# Shaping a minibinder for aralkylamine N-acetyltransferase

The target is aralkylamine N-acetyltransferase from Drosophilinae, an enzyme that acetylates amines. The site considered here spans helices, strands and loops, and mixes hydrophobic, polar and charged side chains.

Target sequence: MTPTTIDGVTIRIMRPEDYAQVKAYMEAEYYTSEPLCQSSGEPVHQQNEEINDAFNQSIIAEGTSLLALDENDGGRIVGLVLACASYPDNVNAGTLNLKLENVEDNAWGRMYHLLMKAKREVNLFERYDIPKALYSHVTSVASWKRGKGLGSRLAATLMELGRSNGFPLMMAFCTSFYSARQKGALGMECIYSIDYADYKDDEGRVIFTPAAPHTKLRVMAIKL

Starting 64-residue minibinder: MSNEEKLASMSDSELFALHWRVVSNEPTEASLYYLAKFAAKRMGKTSEEDIKEVAKAIKEVFEQ

Predicted complex (target, then binder):
Amino acid sequence: MTPTTIDGVTIRIMRPEDYAQVKAYMEAEYYTSEPLCQSSGEPVHQQNEEINDAFNQSIIAEGTSLLALDENDGGRIVGLVLACASYPDNVNAGTLNLKLENVEDNAWGRMYHLLMKAKREVNLFERYDIPKALYSHVTSVASWKRGKGLGSRLAATLMELGRSNGFPLMMAFCTSFYSARQKGALGMECIYSIDYADYKDDEGRVIFTPAAPHTKLRVMAIKL
Amino acid sequence: MSNEEKLASMSDSELFALHWRVVSNEPTEASLYYLAKFAAKRMGKTSEEDIKEVAKAIKEVFEQ
């Protein structure tokens, strides 16, 4: 993919050597604005940090992640996408009986369990009869760049990259009302949702209580 | 027999659900490397040779 520049903002494929700057951007912009992280009152970016860093670096190494750089501000990161391939789960091929319950001792783990529940229940690959999908793991636009079309531009660029790499579908988890609305405006369909009010621990307590208007986790998808 | 004692008896949420099924079920050298580097460090191993050996073990565990 050739980098593109519009209004002084360049979008290019993210490289592993970008990760230090990407991590700093996410700490400043993503974790402070993501509704579940915000409502937890916990330092989510510090919980399970090392293995989360390893995971993000693996995602970046696949060559399907994007940076938006402001050429008029020294190449400063003003937006990004972390995205990777997603295939049907084959627990028998891995032979591991993974116990995900042990992850719930902090906000990071509670978010992980929510996402895995959604992934299991949406049954994406059978629903669309497809062998793989492009999973948009993180999408972020810097607060001072919001409302100027950069989010739509990042999403369109990711869709184009997904088509050129042979992905039949792109999907994302949307924890916020605003991200789901934005994805819908780009043509993505909500194919699964769970109300936070219905997502409870073993004692019947609601796990996530983000501020209004965030009421649901949604899975959004689009055929490529 | 165990693939490095099933990756040193896993956890850290079973190596983050075996590194989210080694980043979407088609392991690459790069995706295996970052999980292997993390796992090797937990085992007290830091050399690139050790990391490569752990990466092979991860792939073997993934394929079981």

Every binding verdict here rests on computed assessments of predicted structures, with nothing measured. Each variant is made from, and compared with, the parent sequence, meaning the best design so far.

## 1. Ser24 to Glu and Phe38 to Tyr

What are these swaps likely to do to binding? Likely diminish it. In the parent sequence, loop residue Ser24 hydrogen-bonds to the target backbone at Ala85 and Tyr87, while Phe38, on the binder's first helix, rests against target Glu50 and Ile51. The variant cannot be placed reliably, so contacts cannot show which swap is responsible.

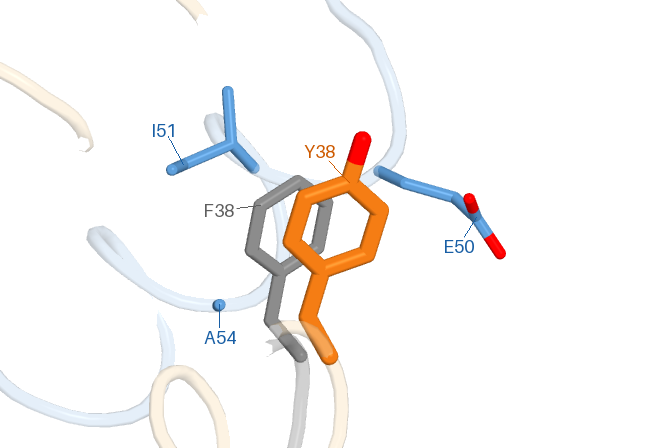
Phe38 to Tyr, laid onto the parent pose near target Glu50, Ile51 and Ala54, with the old side chain gray, the new one orange and target residues blue. In every panel, a dashed line is a polar contact in that particular model; only those that persist from model to model count as bonds in the text.

## 2. Ser13 to Gln and Tyr34 to Gln

Is this variant an improvement or a regression? A predicted regression. Binder Ser13 originally touches target Val103, and binder Tyr34 lies against target Ala54 and Gln57. Glutamine lengthens one side chain and removes the other's ring, but the resulting pose is too uncertain to interpret.

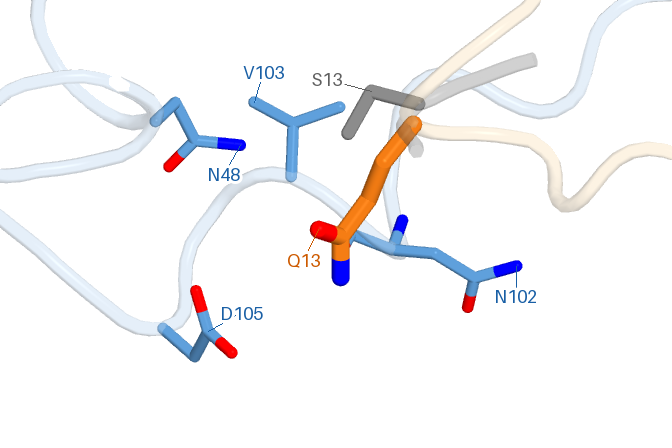
Ser13 to Gln, laid onto the parent pose near target Asn48, Asn102 and Val103.

## 3. Phe38 to Lys and Gln64 to Ser

Say we build both into the binder: gain, loss or no real change? A predicted loss. Lysine might seem suited to target Glu50, but it replaces a ring that also covers target Ile51. Serine shortens the binder's terminal residue, which touched target Thr95. No dependable pose emerges to separate the effects.

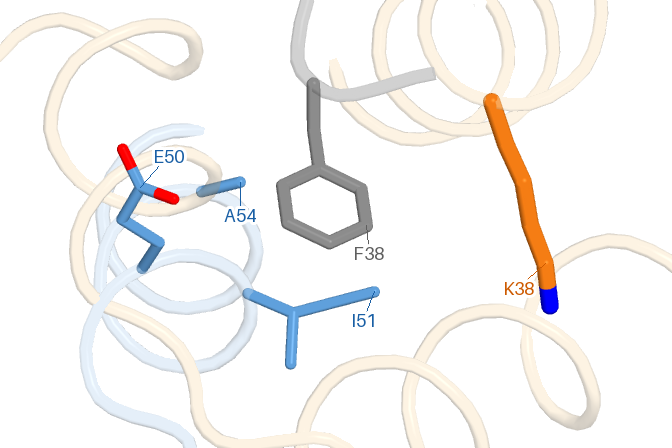
Phe38 to Lys, overlaid on the parent pose beside target Glu50 and Ile51.

## 4. Glu26 to Tyr and Phe38 to Glu

Does this pair raise predicted binding? It doesn't; it lowers it. Binder Glu26 originally leans on target Tyr87. Glutamate at binder position 38 could repel target Glu50, though this is conjecture because the variant's placement is unresolved.

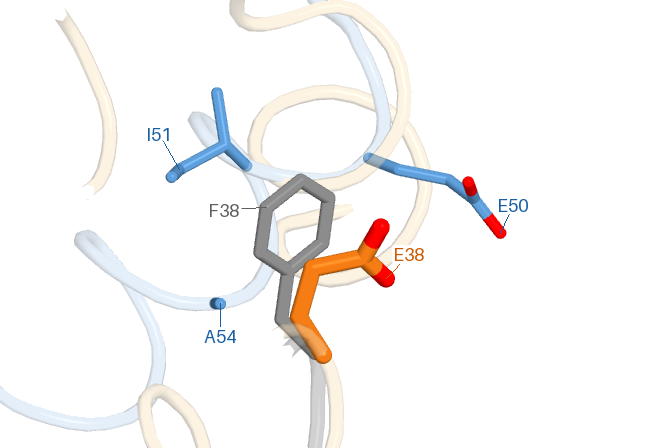
Phe38 to Glu, overlaid on the parent pose beside target Glu50 and Ile51.

## 5. Phe16 to Ile and Val61 to Leu

What are these swaps likely to do to binding? Likely nothing. Isoleucine at binder loop position 16 keeps target Ile51 and Trp108 but gives up Phe55 and Tyr112. On the binder's second helix, Leu61 loses a faint touch with target Thr95. Hydrogen bonds come and go elsewhere, and the starting design remains the parent sequence.

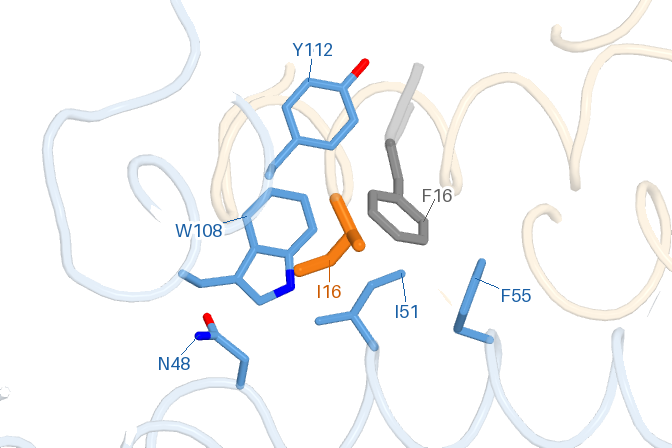
Phe16 to Ile among target Ile51, Phe55, Trp108 and Tyr112.

## 6. Glu26 to Arg

Is this charge reversal an improvement or a regression? A predicted improvement. Both side chains lie against target Tyr87, and elsewhere binder Glu14 gains a hydrogen bond to target Asn102. Positive charge may better suit a target loop that carries Asp89, although no new salt bridge appears. Arg26 is carried forward.

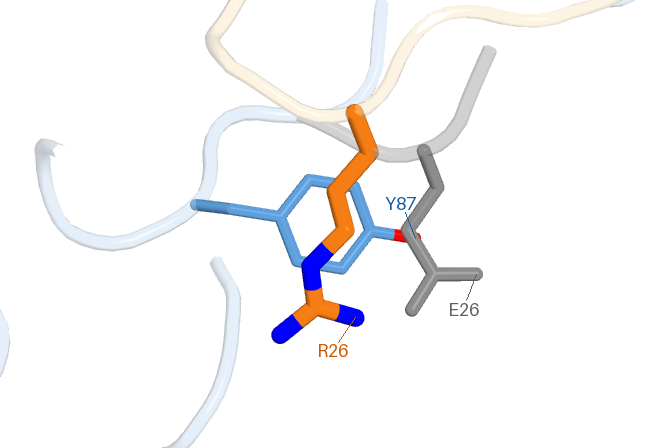
Glu26 to Arg beside target Tyr87.

## 7. Ser13 to Asn and Phe38 to Tyr

Suppose we make these two swaps: gain, loss or no real change? A computed gain. Like serine, Asn13 touches target Val103 and Trp108, but here it hydrogen-bonds to target Asn106 instead of Asn48. Binder Tyr38 preserves the ring's contacts, and binder Phe16 now reaches target Asn48 and Asn52, though some hydrogen bonds disappear elsewhere. Neither swap can take sole credit, and both join the parent sequence.

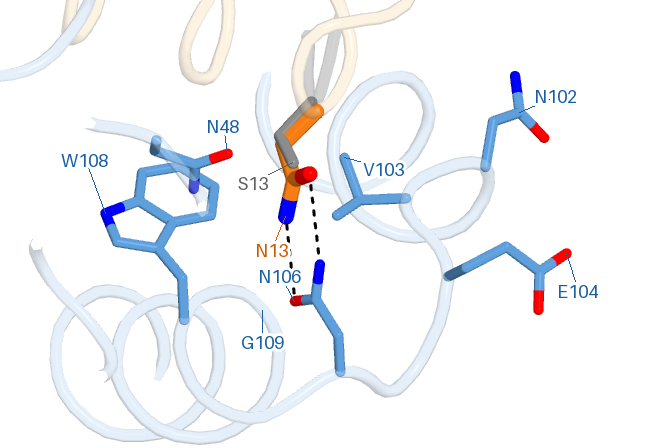
Ser13 to Asn among target Asn48, Val103, Asn106 and Trp108.

## 8. Asp12 to Val and Ser24 to Leu

Do these loop swaps raise predicted binding? They do. Leu24 keeps serine's contact with target Ser86 and its backbone hydrogen bond to Tyr87, while extending to target Cys84 and Tyr135. Val12, like aspartate, only grazes the target. Added hydrophobic packing by leucine is a plausible cause, but the swaps are not tested separately. Both are kept.

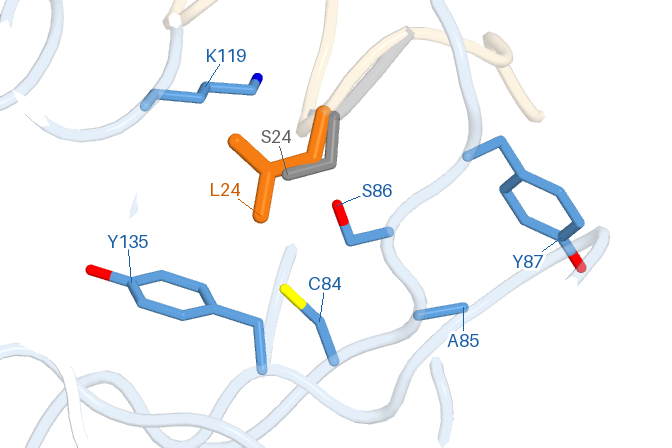
Ser24 to Leu near target Cys84, Ser86, Tyr87 and Tyr135.

## 9. Asn13 to Gln and Leu24 to Asp

What is this pair likely to do to binding? Likely weaken it. In the current parent sequence, Asn13 hydrogen-bonds to target Asn48 and Asn106, and the longer glutamine loses both. Asp24 gains a hydrogen bond to target Ser86 and a salt bridge with target Lys119, but leaves Cys84 and Tyr135. The new polar contacts apparently fail to repay the losses.

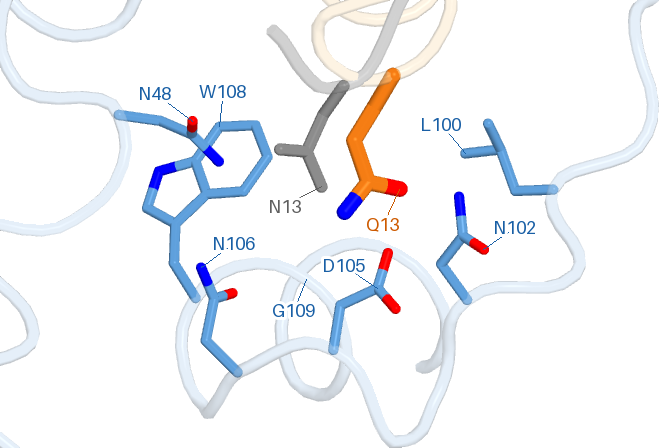
Asn13 to Gln near target Asn48, Asn106 and Trp108.

## 10. Ala17 to Ile and Trp20 to Ile

Is this variant an improvement or a regression? Neither; it is predicted to perform on par. Binder Trp20 spans target Phe55, Tyr112, Leu115, Met116, Tyr135 and His137, of which isoleucine retains only Phe55. Meanwhile, binder Ile17 keeps target Tyr112 and adds Val103 and Trp108. Growth at one loop position may offset shrinkage at the other. Neither swap is kept.

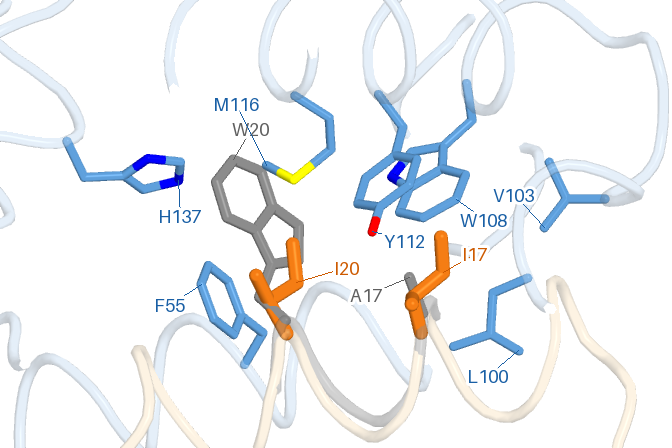
Trp20 to Ile and Ala17 to Ile near target Phe55, Val103, Trp108 and Tyr112.

## 11. Arg21 to Tyr and Phe62 to Tyr

Say we introduce both tyrosines: gain, loss or no real change? A modelled loss. Tyr21 gives up arginine's salt bridge with target Asp89, gaining a hydrogen bond to the target's Asn90 backbone and contacts with Ala93 and Asn97. Binder position 62 goes from brushing target Val91 to resting on Asn90. The lost charge pair may outweigh these additions.

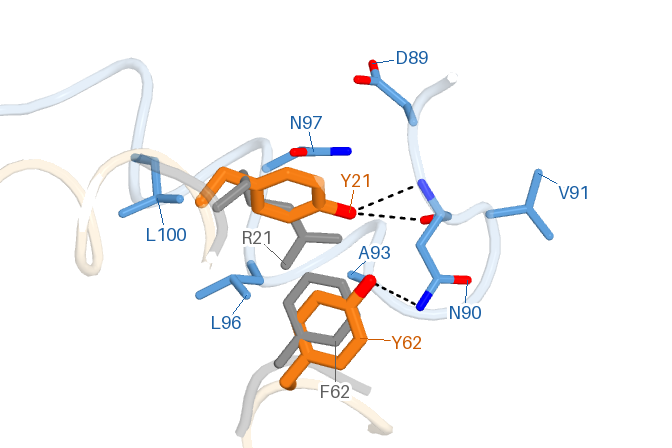
Arg21 to Tyr and Phe62 to Tyr near target Asp89, Asn90 and Leu96.

## 12. Tyr34 to Ile

Does this swap raise predicted binding? It doesn't; binding is flat. From the binder's first helix, isoleucine meets target Ala54, Gln57 and Ser58 just as tyrosine does, suggesting that the ring and hydroxyl are dispensable. The parent sequence keeps Tyr34.

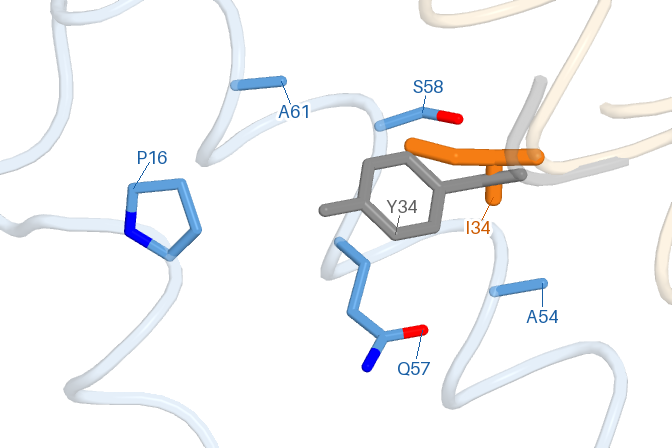
Tyr34 to Ile against target Ala54, Gln57 and Ser58.

## 13. Ser11 to Ala and Gln64 to Asp

What are these swaps likely to do to binding? Likely diminish it greatly. Binder position 11 has no stable target contact before or after, and position 64 merely trades a graze of target Thr95 for one of Asn92. The binder adopts a different pose, but these sparse contacts do not explain so large a drop.

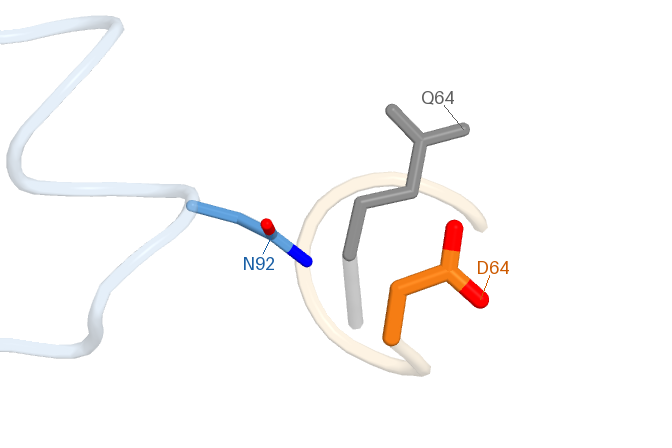
Gln64 to Asp near target Asn92, with the old binder laid onto the new pose.

## 14. Phe16 to Lys

Is lysine here an improvement or a regression? Neither; its computed binding is about the same. Lys16 loses target Asn48 and Phe55 but still lies along Ile51 and Trp108, and it hydrogen-bonds to target Asn52. Its long carbon chain may partly stand in for the ring. The parent sequence keeps Phe16.

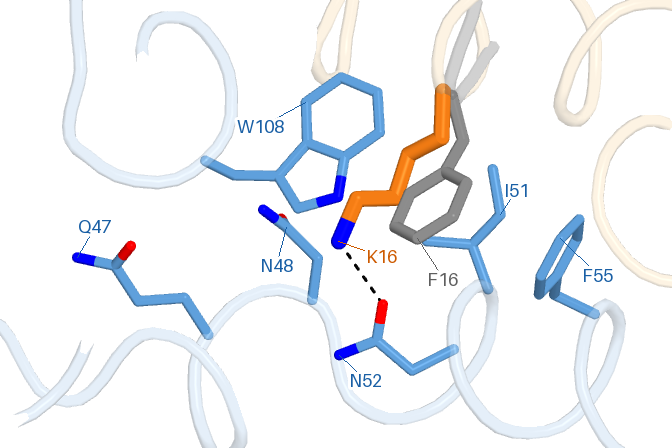
Phe16 to Lys among target Ile51, Asn52, Phe55 and Trp108.

## 15. Val12 to Asp and Arg26 to Glu

Suppose we restore both starting acids: gain, loss or no real change? A predicted loss. Asp12 only skims target Asn48 and Glu26 still meets target Tyr87, while binder Trp20 loses target Tyr135. The result fits the earlier preference for Arg26, though Asp12 may contribute.

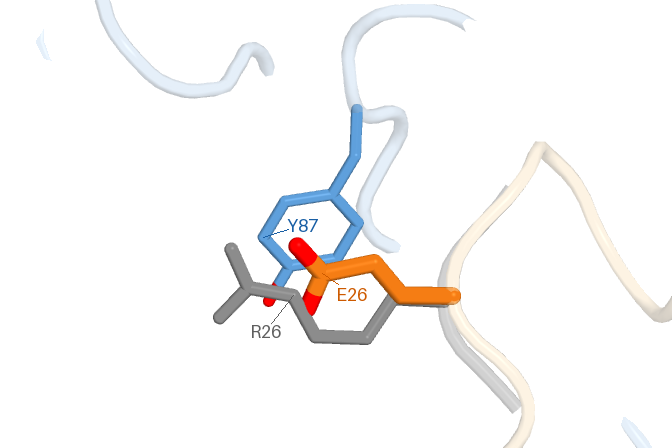
Arg26 to Glu beside target Tyr87.

## What this target wants

The best design is variant 8, predicted to bind far better than the start. It carries Val12, Asn13, Leu24, Arg26 and Tyr38.

Its sequence: MSNEEKLASMSVNELFALHWRVVLNRPTEASLYYLAKYAAKRMGKTSEEDIKEVAKAIKEVFEQ

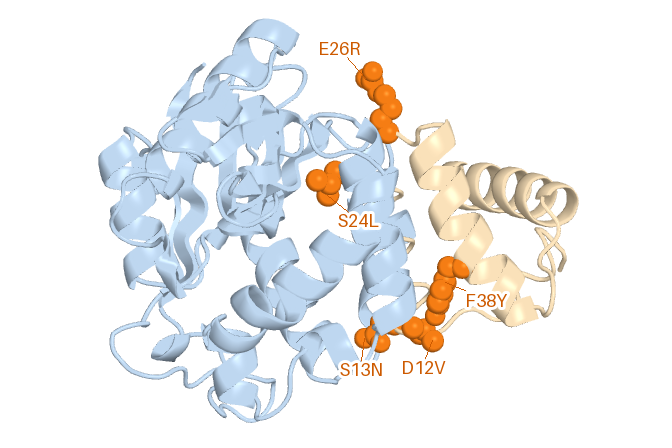
The final complex, with the target pale blue, the binder pale orange and side chains that differ from the start as orange spheres.

The binder loop from position 13 to 26 carries most of the modelled interface. The predictions favor arginine over glutamate at 26, the only gain traced to a single swap. From paired swaps, they also favor a hydrogen-bonding asparagine at 13, a hydrophobic leucine at 24 and an arginine at 21 facing target Asp89.

Binder positions 16, 17 and 20 cover a largely hydrophobic patch and appear to allow several ways of supplying nonpolar contact. On the first helix, the predictions accept tyrosine or isoleucine at 34 and favor an aromatic ring at 38, near the salt bridge from binder Lys41 to target Glu50.

The predictions disfavor variants with glutamine at 13, an acid at 24 or a charge at 38, although each came with a second swap. They weigh most heavily against Ala11 combined with Asp64, a reminder that positions with little target contact are not necessarily free to change.